The surface that the binder covered was a largely helical face of a bacterial GatB/YqeY domain-containing protein, where nonpolar side chains lay among charged and polar ones. The binder was a 63-residue minibinder built from two helices joined by a loop. Every structure and every effect on binding described here was computed, and none was measured.

Target sequence: MPVPATPLRDTLSENTKDAMRAKDSVRVSTLRLVNAAVKDRDIAARAEDRCEGISDAEILSILAKMVKQRQESAKTYDDNGRPELAERERTEIEIVREFMPQPLSEAELKDAIAKIVEDSGATCLKDMGKIMAQLKTDFAGRVDMGKAGAVVKSHLCSS

Starting binder sequence: MSELMRLLMEKNKLFQEAYEIDKKMANMNDKDYEKAEYKLDKIYEKIFKIEVKIFKVLKKINQ

Here is the predicted structure of the unmutated complex.
């Protein structure tokens, strides 16, 4: 039986304390914002009678959303002549990614998609939504869904 | 000035406020430290709300 990973909320908390001790101000601010986003979702979860708060998979979903938004903000800062703010966003992306599982390689993504297509019996583009949903479920935080969409479409069309 | 740039600049202002508090915390006694943590929690609640607004604006732009 593999050793269970430390709950992600605990890893985030310990790393915030480590960043404070190291006086790494950008890392502290990034992790404090992550903690705020998790806290907001924990409050909503408790209102739905989930007393222990959100799961690691849900935290990973928050992290993925934060990365995507920061990619867009960095582009916006660059387009508006604010490269120093764009670089701040990119630094925050790298910090957030430290707490996310390693993304699937291109080969791993193709294999995962092929497996899901085989297991589901999917044969056409109408099935794309169910493939994408399963991929998101199986590989939370490891897949760029835009890139995955292109690969799924290519897989279904070339068959 | 676009709404997105206004929100991003507001977020940056709040980060600067938080940074000034964080700088002082190494030299605080326990009571002052607890007060500073409360202030930081409130600042980051505001930043999070701005993040939600930015996300909505970005979705509209990218449609």
């Amino acid at each position: 039986m593999p050793v269970p990973a430390t709950p992600l909320r605990d890893t985030l908390s310990e790393n915030t304390k480590d960043a404070m001790r190291a006086k790494d101000s950008v890392r502290v601010s990034t992790l404090r914002l992550v903690n705020a986003a998790v806290k907001d979702r924990d409050i909503a979860a408790r209102a739905e009678d989930r007393c222990e708060g959100i799961s690691d998979a849900e935290i990973l979903s928050i992290l993925a959303k934060m990365v995507k938004q920061r990619q867009e903000s960095a582009k916006t800062y660059d387009d508006n002549g604010r490269p120093e703010l764009a670089e701040r966003e990119r630094t925050e992306i790298e910090i957030v990614r430290e707490f996310m599982p390693q993304p699937l390689s291109e080969a791993e993504l193709k294999d995962a998609i092929a497996k899901i297509v085989e297991d589901s019996g999917a044969t056409c583009l109408k099935d794309m939504g169910k493939i994408m949903a399963q991929l998101k479920t199986d590989f939370a935080g490891r897949v760029d869904m835009g890139k995955a969409g292109a690969v799924v479409k290519s897989h279904l069309c070339s068959s | 000035m676009s709404e997105l740039m206004r929100l991003l600049m507001e977020k940056n202002k709040l980060f600067q406020e938080a940074y000034e508090i964080d700088k002082k915390m190494a030299n605080m006694n326990d009571k002052d430290y607890e007060k500073a943590e409360y202030k930081l929690d409130k600042i980051y609640e505001k930043i999070f709300k701005i993040e939600v607004k930015i996300f909505k604006v970005l979705k509209k732009i990218n449609q």

At the start, the binder's first helix laid Leu4, Met5 and Leu8 against the target patch formed by Thr76, Tyr77 and Asn80. Its second helix ran Tyr44, Ile47, Phe48, Glu51, Ile54 and Leu58 across the target from Arg32 and Leu33 to Gln69 and Glu72. Each mutant was made from, and compared with, the best design so far, called the template. All mutations were in the binder.

Y44Q/L58E changed two residues of the second helix. Tyr44 had rested on the target's Ser29, Arg32 and Leu33, and Leu58 on its Glu72. The pair was predicted to be severely damaging. No reliable bound arrangement emerged, so the new contacts could not be described. Losing an aromatic ring may have been costly, as may placing an acid near the target's Glu72, but this mutant could not separate the two.

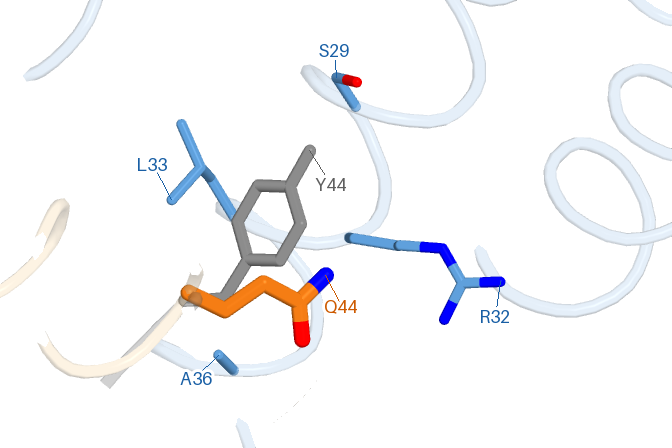
Y44Q beside the target's Ser29, Arg32, Leu33 and Ala36, with the old side chain in gray, the new one in orange and target residues in blue. Dashes in these pictures mark polar contacts in a single prediction; only those that persist from model to model count as bonds in the text.

L8M/E51D altered both helices. Leu8 had lain against the target's Thr76 and Tyr77, with a backbone hydrogen bond to the latter. Glu51 had touched the target's Leu33, hydrogen-bonded to Gln69 and formed a salt bridge with Arg70. Together the mutations were predicted to be tolerated, and the template stayed as it was. Met8 kept the leucine's contacts and also met the target's Ser73, while the shorter Asp51 kept the polar links but left Leu33. Both substitutions preserved the chemistry of their sites, which probably explained the unchanged outcome.

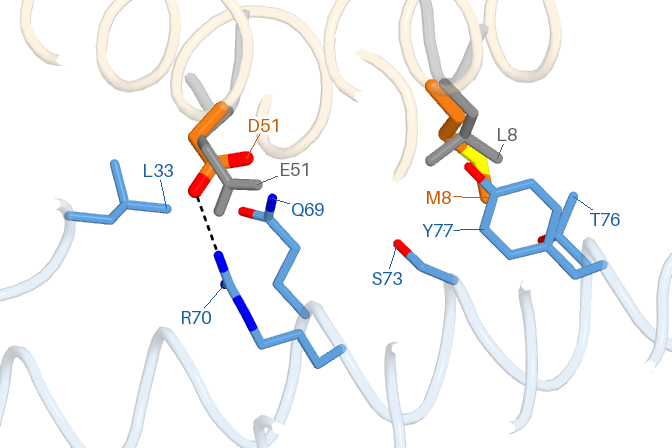
L8M/E51D with the target's Leu33, Gln69, Arg70, Ser73, Thr76 and Tyr77.

E51L put a branched hydrocarbon in place of the glutamate that had linked the target's Leu33, Gln69 and Arg70. This mutant was predicted to be damaging. Leu51 sat against Leu33 and Gln69 and made a backbone hydrogen bond to Gln69, but the salt bridge was gone. Lost charge pairing was an obvious suspect, although one substitution could not distinguish an effect of charge from one of shape.

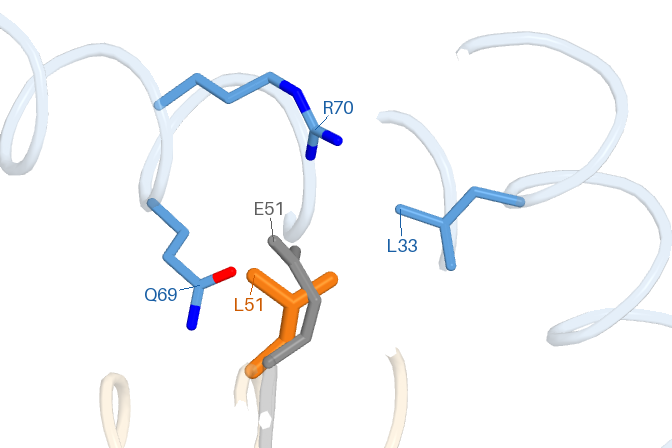
E51L near the target's Leu33, Gln69 and Arg70.

E51W replaced the same glutamate, the partner of the target's Arg70, with a large aromatic residue. The prediction was that it would be tolerated, with no gain over the template. Trp51 covered the target's Leu33, Met66 and Gln69 and hydrogen-bonded to Gln69. The salt bridge was therefore dispensable in the model, perhaps because broader packing could make up for it.

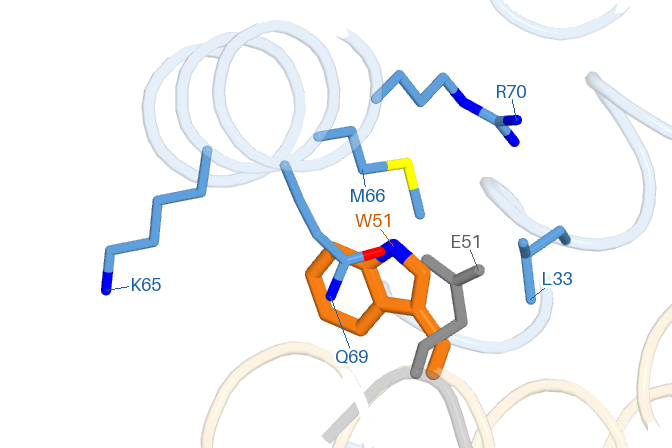
E51W among the target's Leu33, Lys65, Met66, Gln69 and Arg70.

E51M exchanged that glutamate and its polar links to the target's Gln69 and Arg70 for a flexible, nonpolar chain. It too was predicted to be tolerated and was not kept. Met51 touched only the target's Leu33, while farther along the helix the binder's Ile61 came to rest on the target's Thr76. The local contacts did not explain why methionine fared better than leucine.

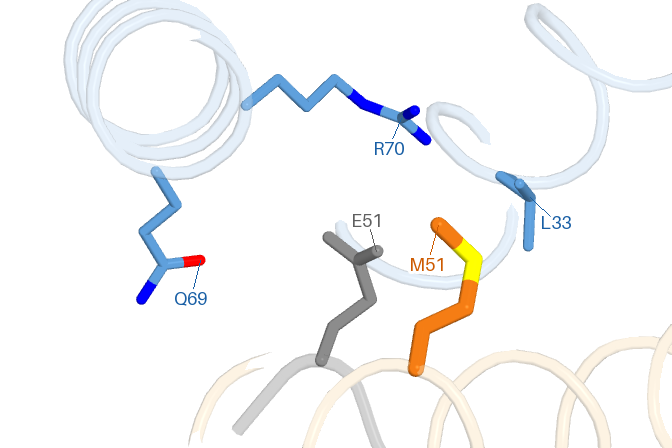
E51M alongside the target's Leu33, Gln69 and Arg70.

In E37H/I54M, the outgoing Glu37 had formed a salt bridge with the target's Arg32, and Ile54 had leaned on its Gln69. The predicted effect was neutral, leaving the template in place. His37 only grazed the target's Met20 and Arg32, Met54 stayed on Gln69, and the binder's Phe55 gained a backbone hydrogen bond to Gln69. The salt bridge seemed to contribute little, unless the other changes offset its loss.

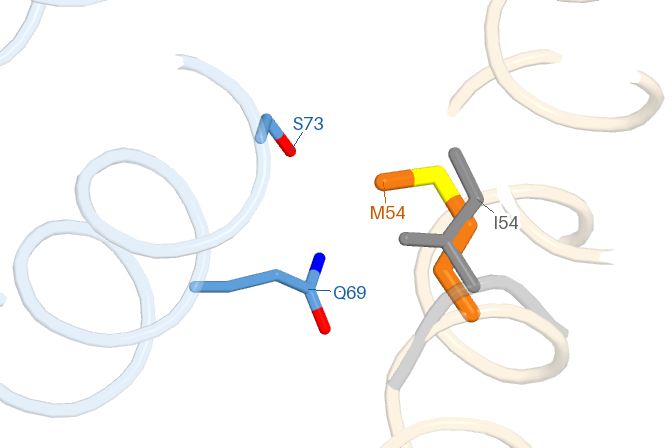
I54M with the target's Gln69 and Ser73.

Y33M lay near the beginning of the second helix, where Tyr33 had only brushed the target's Met20. The mutation was predicted to be advantageous, and this mutant became the template. Met33 had no persistent contact with the target, so the interface offered no direct explanation. An effect on the binder's own helix was possible, since methionine generally favors helices more than tyrosine does.

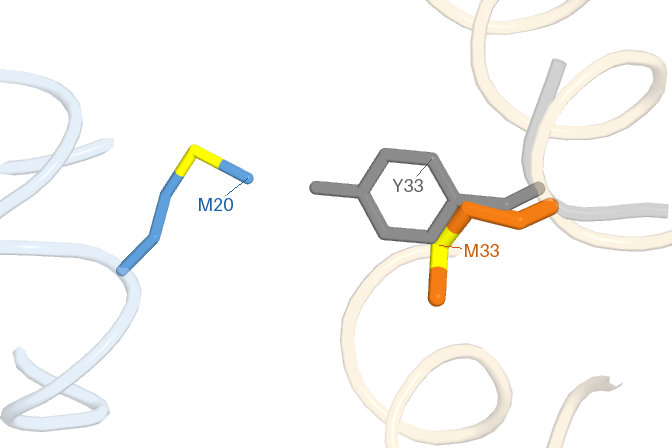
Y33M and the target's Met20.

L8N placed a small amide in the first helix, where Leu8 in the current template lay across the target's Ser73, Thr76 and Tyr77. Here the prediction was a severely damaging effect. Asn8 hydrogen-bonded to Tyr77 but gave up the packing, and the binder shifted. Its Met5 left the target's Tyr77 and Asn80, and its Leu4 moved from Thr76 to Tyr77. New contacts from the binder's Phe15 and Leu58 did not rescue it. Since methionine had been accepted here, this pose probably needed a sizeable nonpolar side chain at position 8.

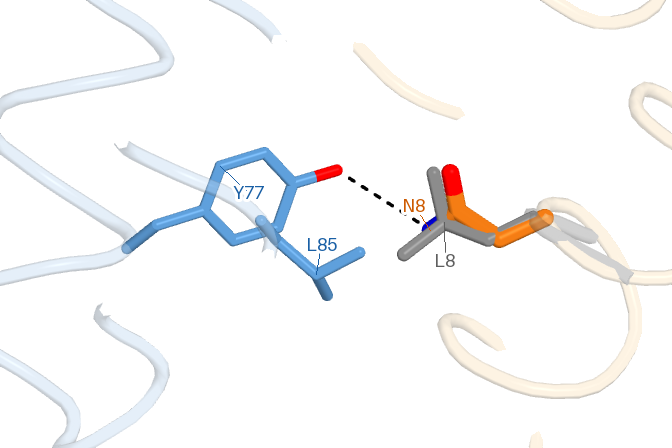
L8N near the target's Tyr77 and Leu85, with the old binder superimposed on the new pose.

F48D swapped a ring for an acid in the middle of the second helix, where Phe48 had rested on the target's Ala37 and Asp40. It was predicted to be tolerated, and the template was retained. Asp48 still touched Ala37 and formed a salt bridge with the target's Arg41, but it also came close to the negative Asp40. Attraction and repulsion may have roughly cancelled.

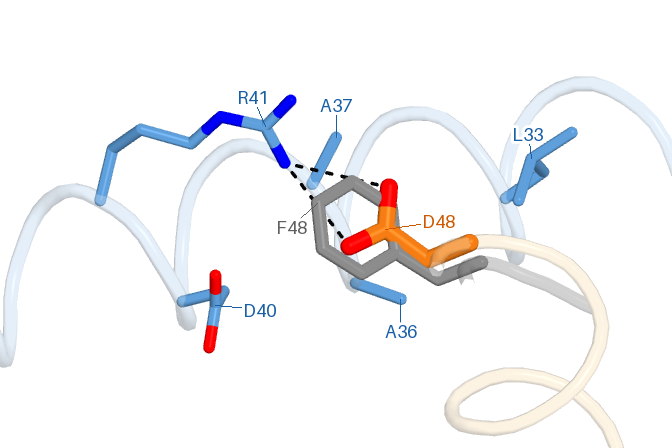
F48D with the target's Leu33, Ala36, Ala37, Asp40 and Arg41.

F48Y added a hydroxyl to that same ring over the target's Ala37 and Asp40. This change was predicted to be advantageous and was carried forward with Y33M. Tyr48 had the same partners as the phenylalanine, so no new contact accounted for the gain. A ring with a polar tip may simply have suited a site where a small nonpolar residue bordered charged ones.

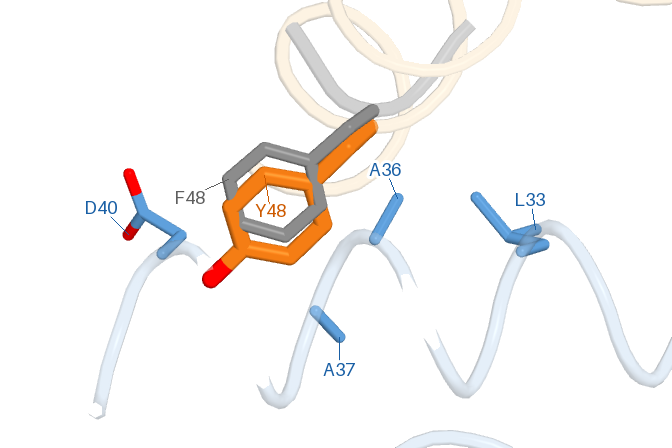
F48Y over the target's Leu33, Ala36, Ala37 and Asp40.

E51Q removed the charge of Glu51 while keeping its shape. In this template the glutamate still touched the target's Leu33, hydrogen-bonded to Gln69 and paired with Arg70. The amide was predicted to be damaging. Gln51 made only glancing contact with the target's Arg70 and Glu89, and the binder moved. Its Leu4 and Met5 came off the patch around the target's Tyr77, while its Met25, Asp41 and Phe55 gained contacts with the target's Met20, Lys39 and Gln69, respectively. Glutamine apparently supplied neither the charge pairing of the acids nor the packing of tryptophan or methionine.

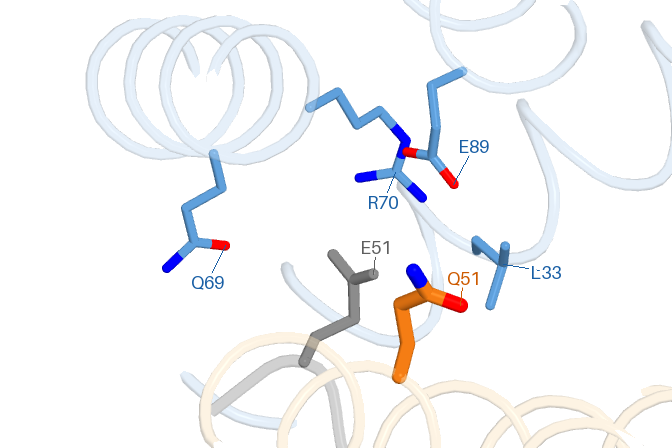
E51Q beside the target's Leu33, Gln69, Arg70 and Glu89.

E51Q/F55Y combined that loss of the Arg70 partner with a change one helical turn away, where Phe55 had made a backbone hydrogen bond to the target's Gln69. A damaging effect was again predicted. Tyr55 lay on Gln69 and hydrogen-bonded to the target's Glu72, but Gln51 remained loosely engaged, and the binder shifted with the same losses at Leu4 and Met5. The resemblance to the single mutant pointed to E51Q as the cause.

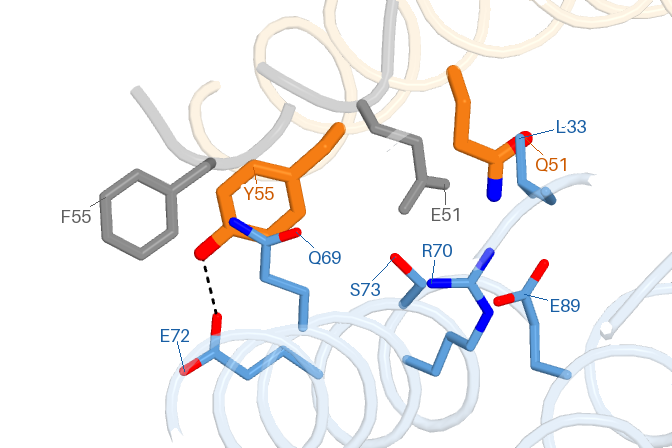
E51Q/F55Y with the target's Leu33, Gln69, Arg70, Glu72, Ser73 and Glu89.

F55Y/I61M changed Phe55, with its backbone link to the target's Gln69, and Ile61, which had no lasting contact in the template. The combination was predicted to be tolerated and was not adopted. Tyr55 kept the link and Met61 stayed unengaged, so the interface had little reason to respond.

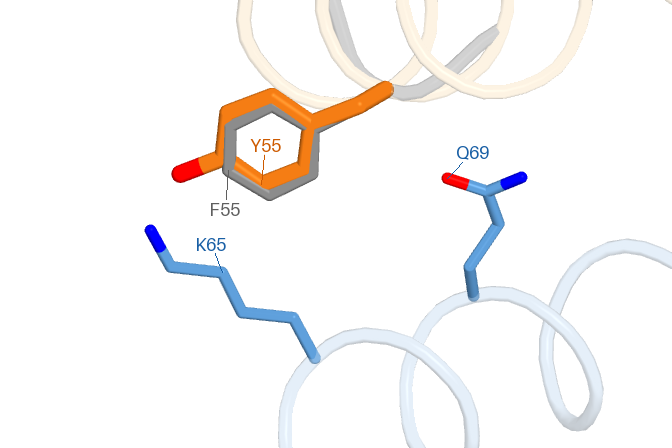
F55Y, from the F55Y/I61M mutant, near the target's Lys65 and Gln69.

E45M/F55Y replaced Glu45, which had just skimmed the target's Lys39, together with Phe55 beside the target's Gln69. The outcome was predicted to be neutral, and the template remained. Met45 lightly touched the target's Ala36, and Tyr55 lightly touched Gln69. Both probably lay too near the rim to matter much in this pose.

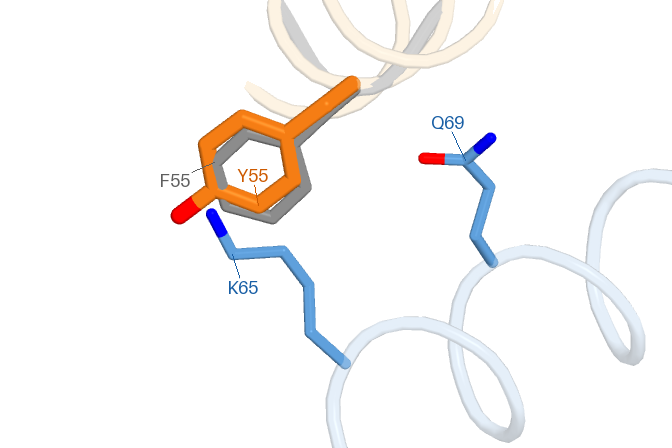
F55Y, from the E45M/F55Y mutant, with the target's Lys65 and Gln69.

F55Y was also made alone, changing only the residue that had hydrogen-bonded to the target's Gln69. By itself it was predicted to be tolerated, without benefit. Tyr55 now leaned on the target's Lys65. Its varying partners from mutant to mutant suggested that the added hydroxyl had no preferred site.

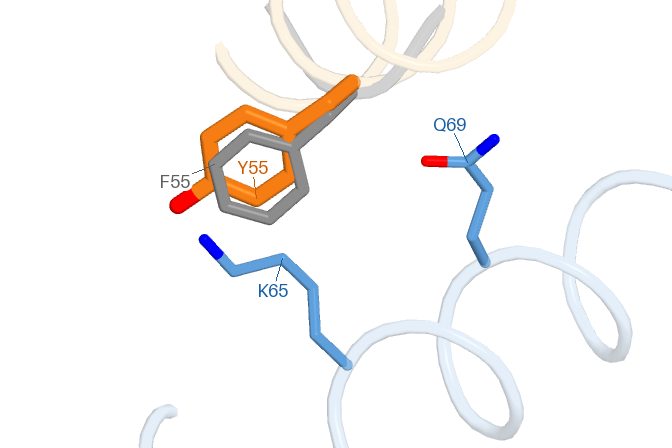
F55Y alone, beside the target's Lys65 and Gln69.

Y44L substituted a smaller aliphatic residue for the tyrosine that spanned the target's Ser29, Arg32 and Leu33. It was predicted to be severely damaging. Leu44 reached only Arg32, and new contacts from the binder's Met9 and Asn12 to the target's Arg82 and Arg88 did not compensate. Hydrophobicity alone was evidently insufficient, and the breadth of the ring probably mattered. The same loss could have contributed to the outcome of Y44Q/L58E.

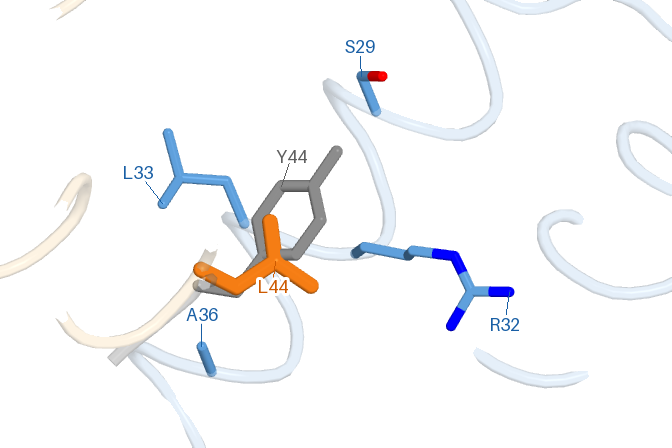
Y44L against the target's Ser29, Arg32, Leu33 and Ala36.

M5D/E45M removed a methionine that had lain on the target's Tyr77 and Asn80, and a glutamate at the fringe of its Lys39. The double mutant was predicted to be advantageous and became the template. The binder settled into a shifted pose, with Asp5 forming a salt bridge to the target's Arg82 and Met45 lying across its Ala36, Lys39 and Asp40. The binder's Met25, Asp41 and Tyr48 gained contacts with the target's Met20, Lys39 and Ala36, respectively, while its Leu4 and Leu8 withdrew from Thr76, and Leu8 from Ser73 as well.

The new charge pairs and fuller packing of the second helix plausibly outweighed those losses. Neither mutation could take sole credit, because M5D was never made alone and E45M had been neutral in different company.

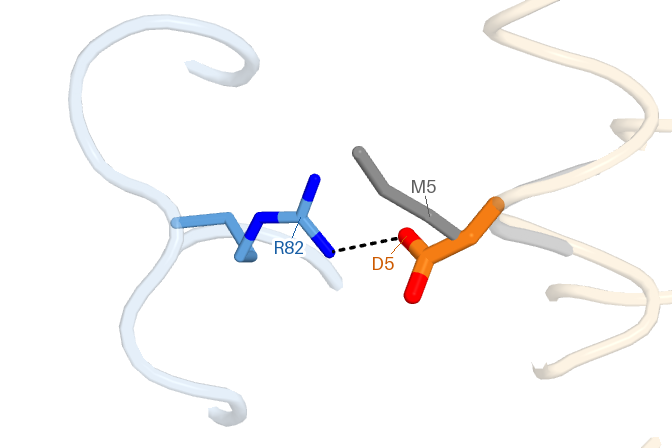
M5D and the target's Arg82, with the old binder overlaid on the new pose.

L58K introduced a charge near the end of the second helix, where Leu58 now covered the target's Ser73, Thr76 and Tyr77. The lysine was predicted to be severely damaging. Lys58 replaced that packing with a hydrogen bond to Ser73. The binder's Asp5 and Asp41 lost their salt bridges and its Tyr48 left the target's Ala36, although its Asp22 paired with the target's Arg32. Leu58 had taken over the patch once held by Leu8, and it probably anchored the shifted pose.

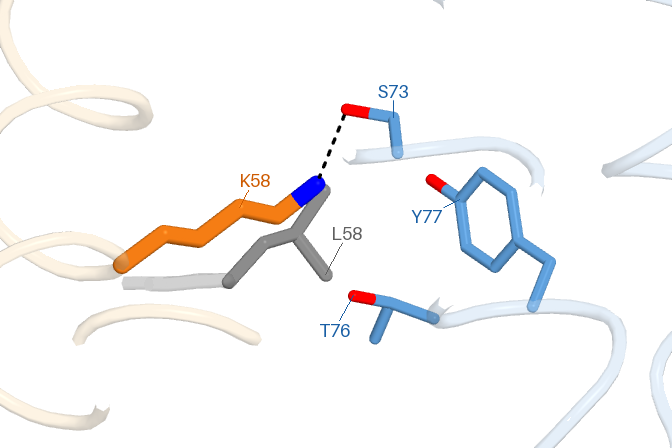
L58K with the target's Ser73, Thr76 and Tyr77.

N27G fell in the loop between the helices, where Asn27 had no stable contact with the target. It was predicted to be tolerated and was not kept. Gly27 was equally uninvolved, and any added flexibility appeared to make little difference.

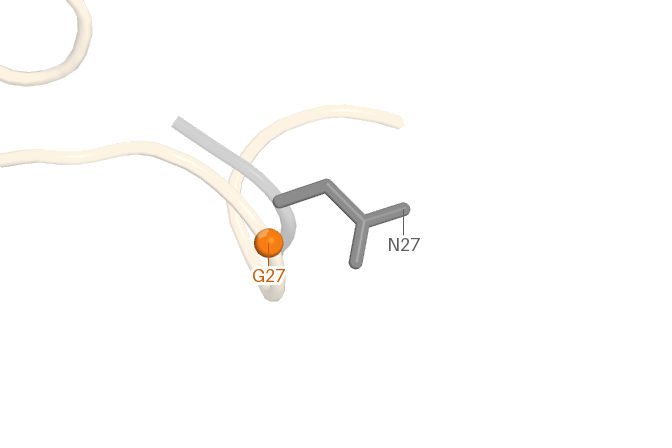
N27G, with no target residue near enough to be drawn.

The best design overall was thus the M5D/E45M mutant, which carried M5D/Y33M/E45M/F48Y relative to the start. It was predicted to bind far better than the starting design, with a confidently modelled interface.

Final binder sequence: MSELDRLLMEKNKLFQEAYEIDKKMANMNDKDMEKAEYKLDKIYMKIYKIEVKIFKVLKKINQ

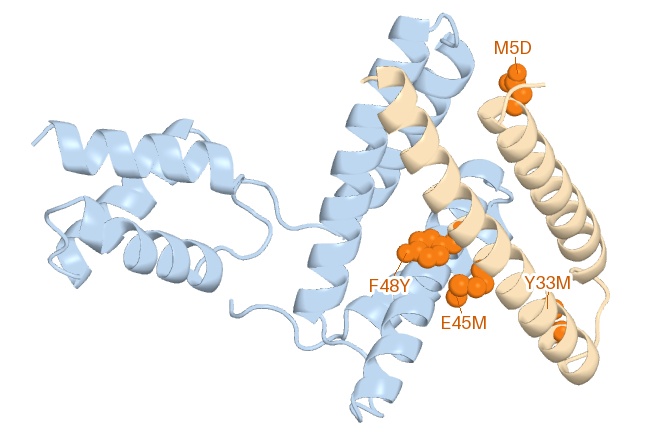
The whole final complex, with the target in pale blue, the binder in pale orange and the side chains that differ from the start as orange spheres.

The predictions favored an interface carried mainly by the binder's second helix. They called for a broad aromatic residue at position 44, over the target's Ser29, Arg32 and Leu33, and preferred tyrosine at 48, over its Ala36, Ala37 and Asp40. They also favored nonpolar cover for the target's Ser73, Thr76 and Tyr77, supplied by the binder's Leu8 in the earlier pose and Leu58 in the final one. At position 51, glutamate pairing with the target's Arg70 was never bettered, although aspartate, tryptophan and methionine were accepted. Asp5, facing the target's Arg82, and Met45, lying on its Ala36, Lys39 and Asp40, were favored as a pair, and methionine was preferred at 33 for reasons the contacts did not reveal.

The changes to avoid, according to the predictions, were shrinking Tyr44, putting leucine or glutamine at 51, and placing a polar or charged residue on the patch around the target's Tyr77, where a hydrogen bond did not make up for lost packing.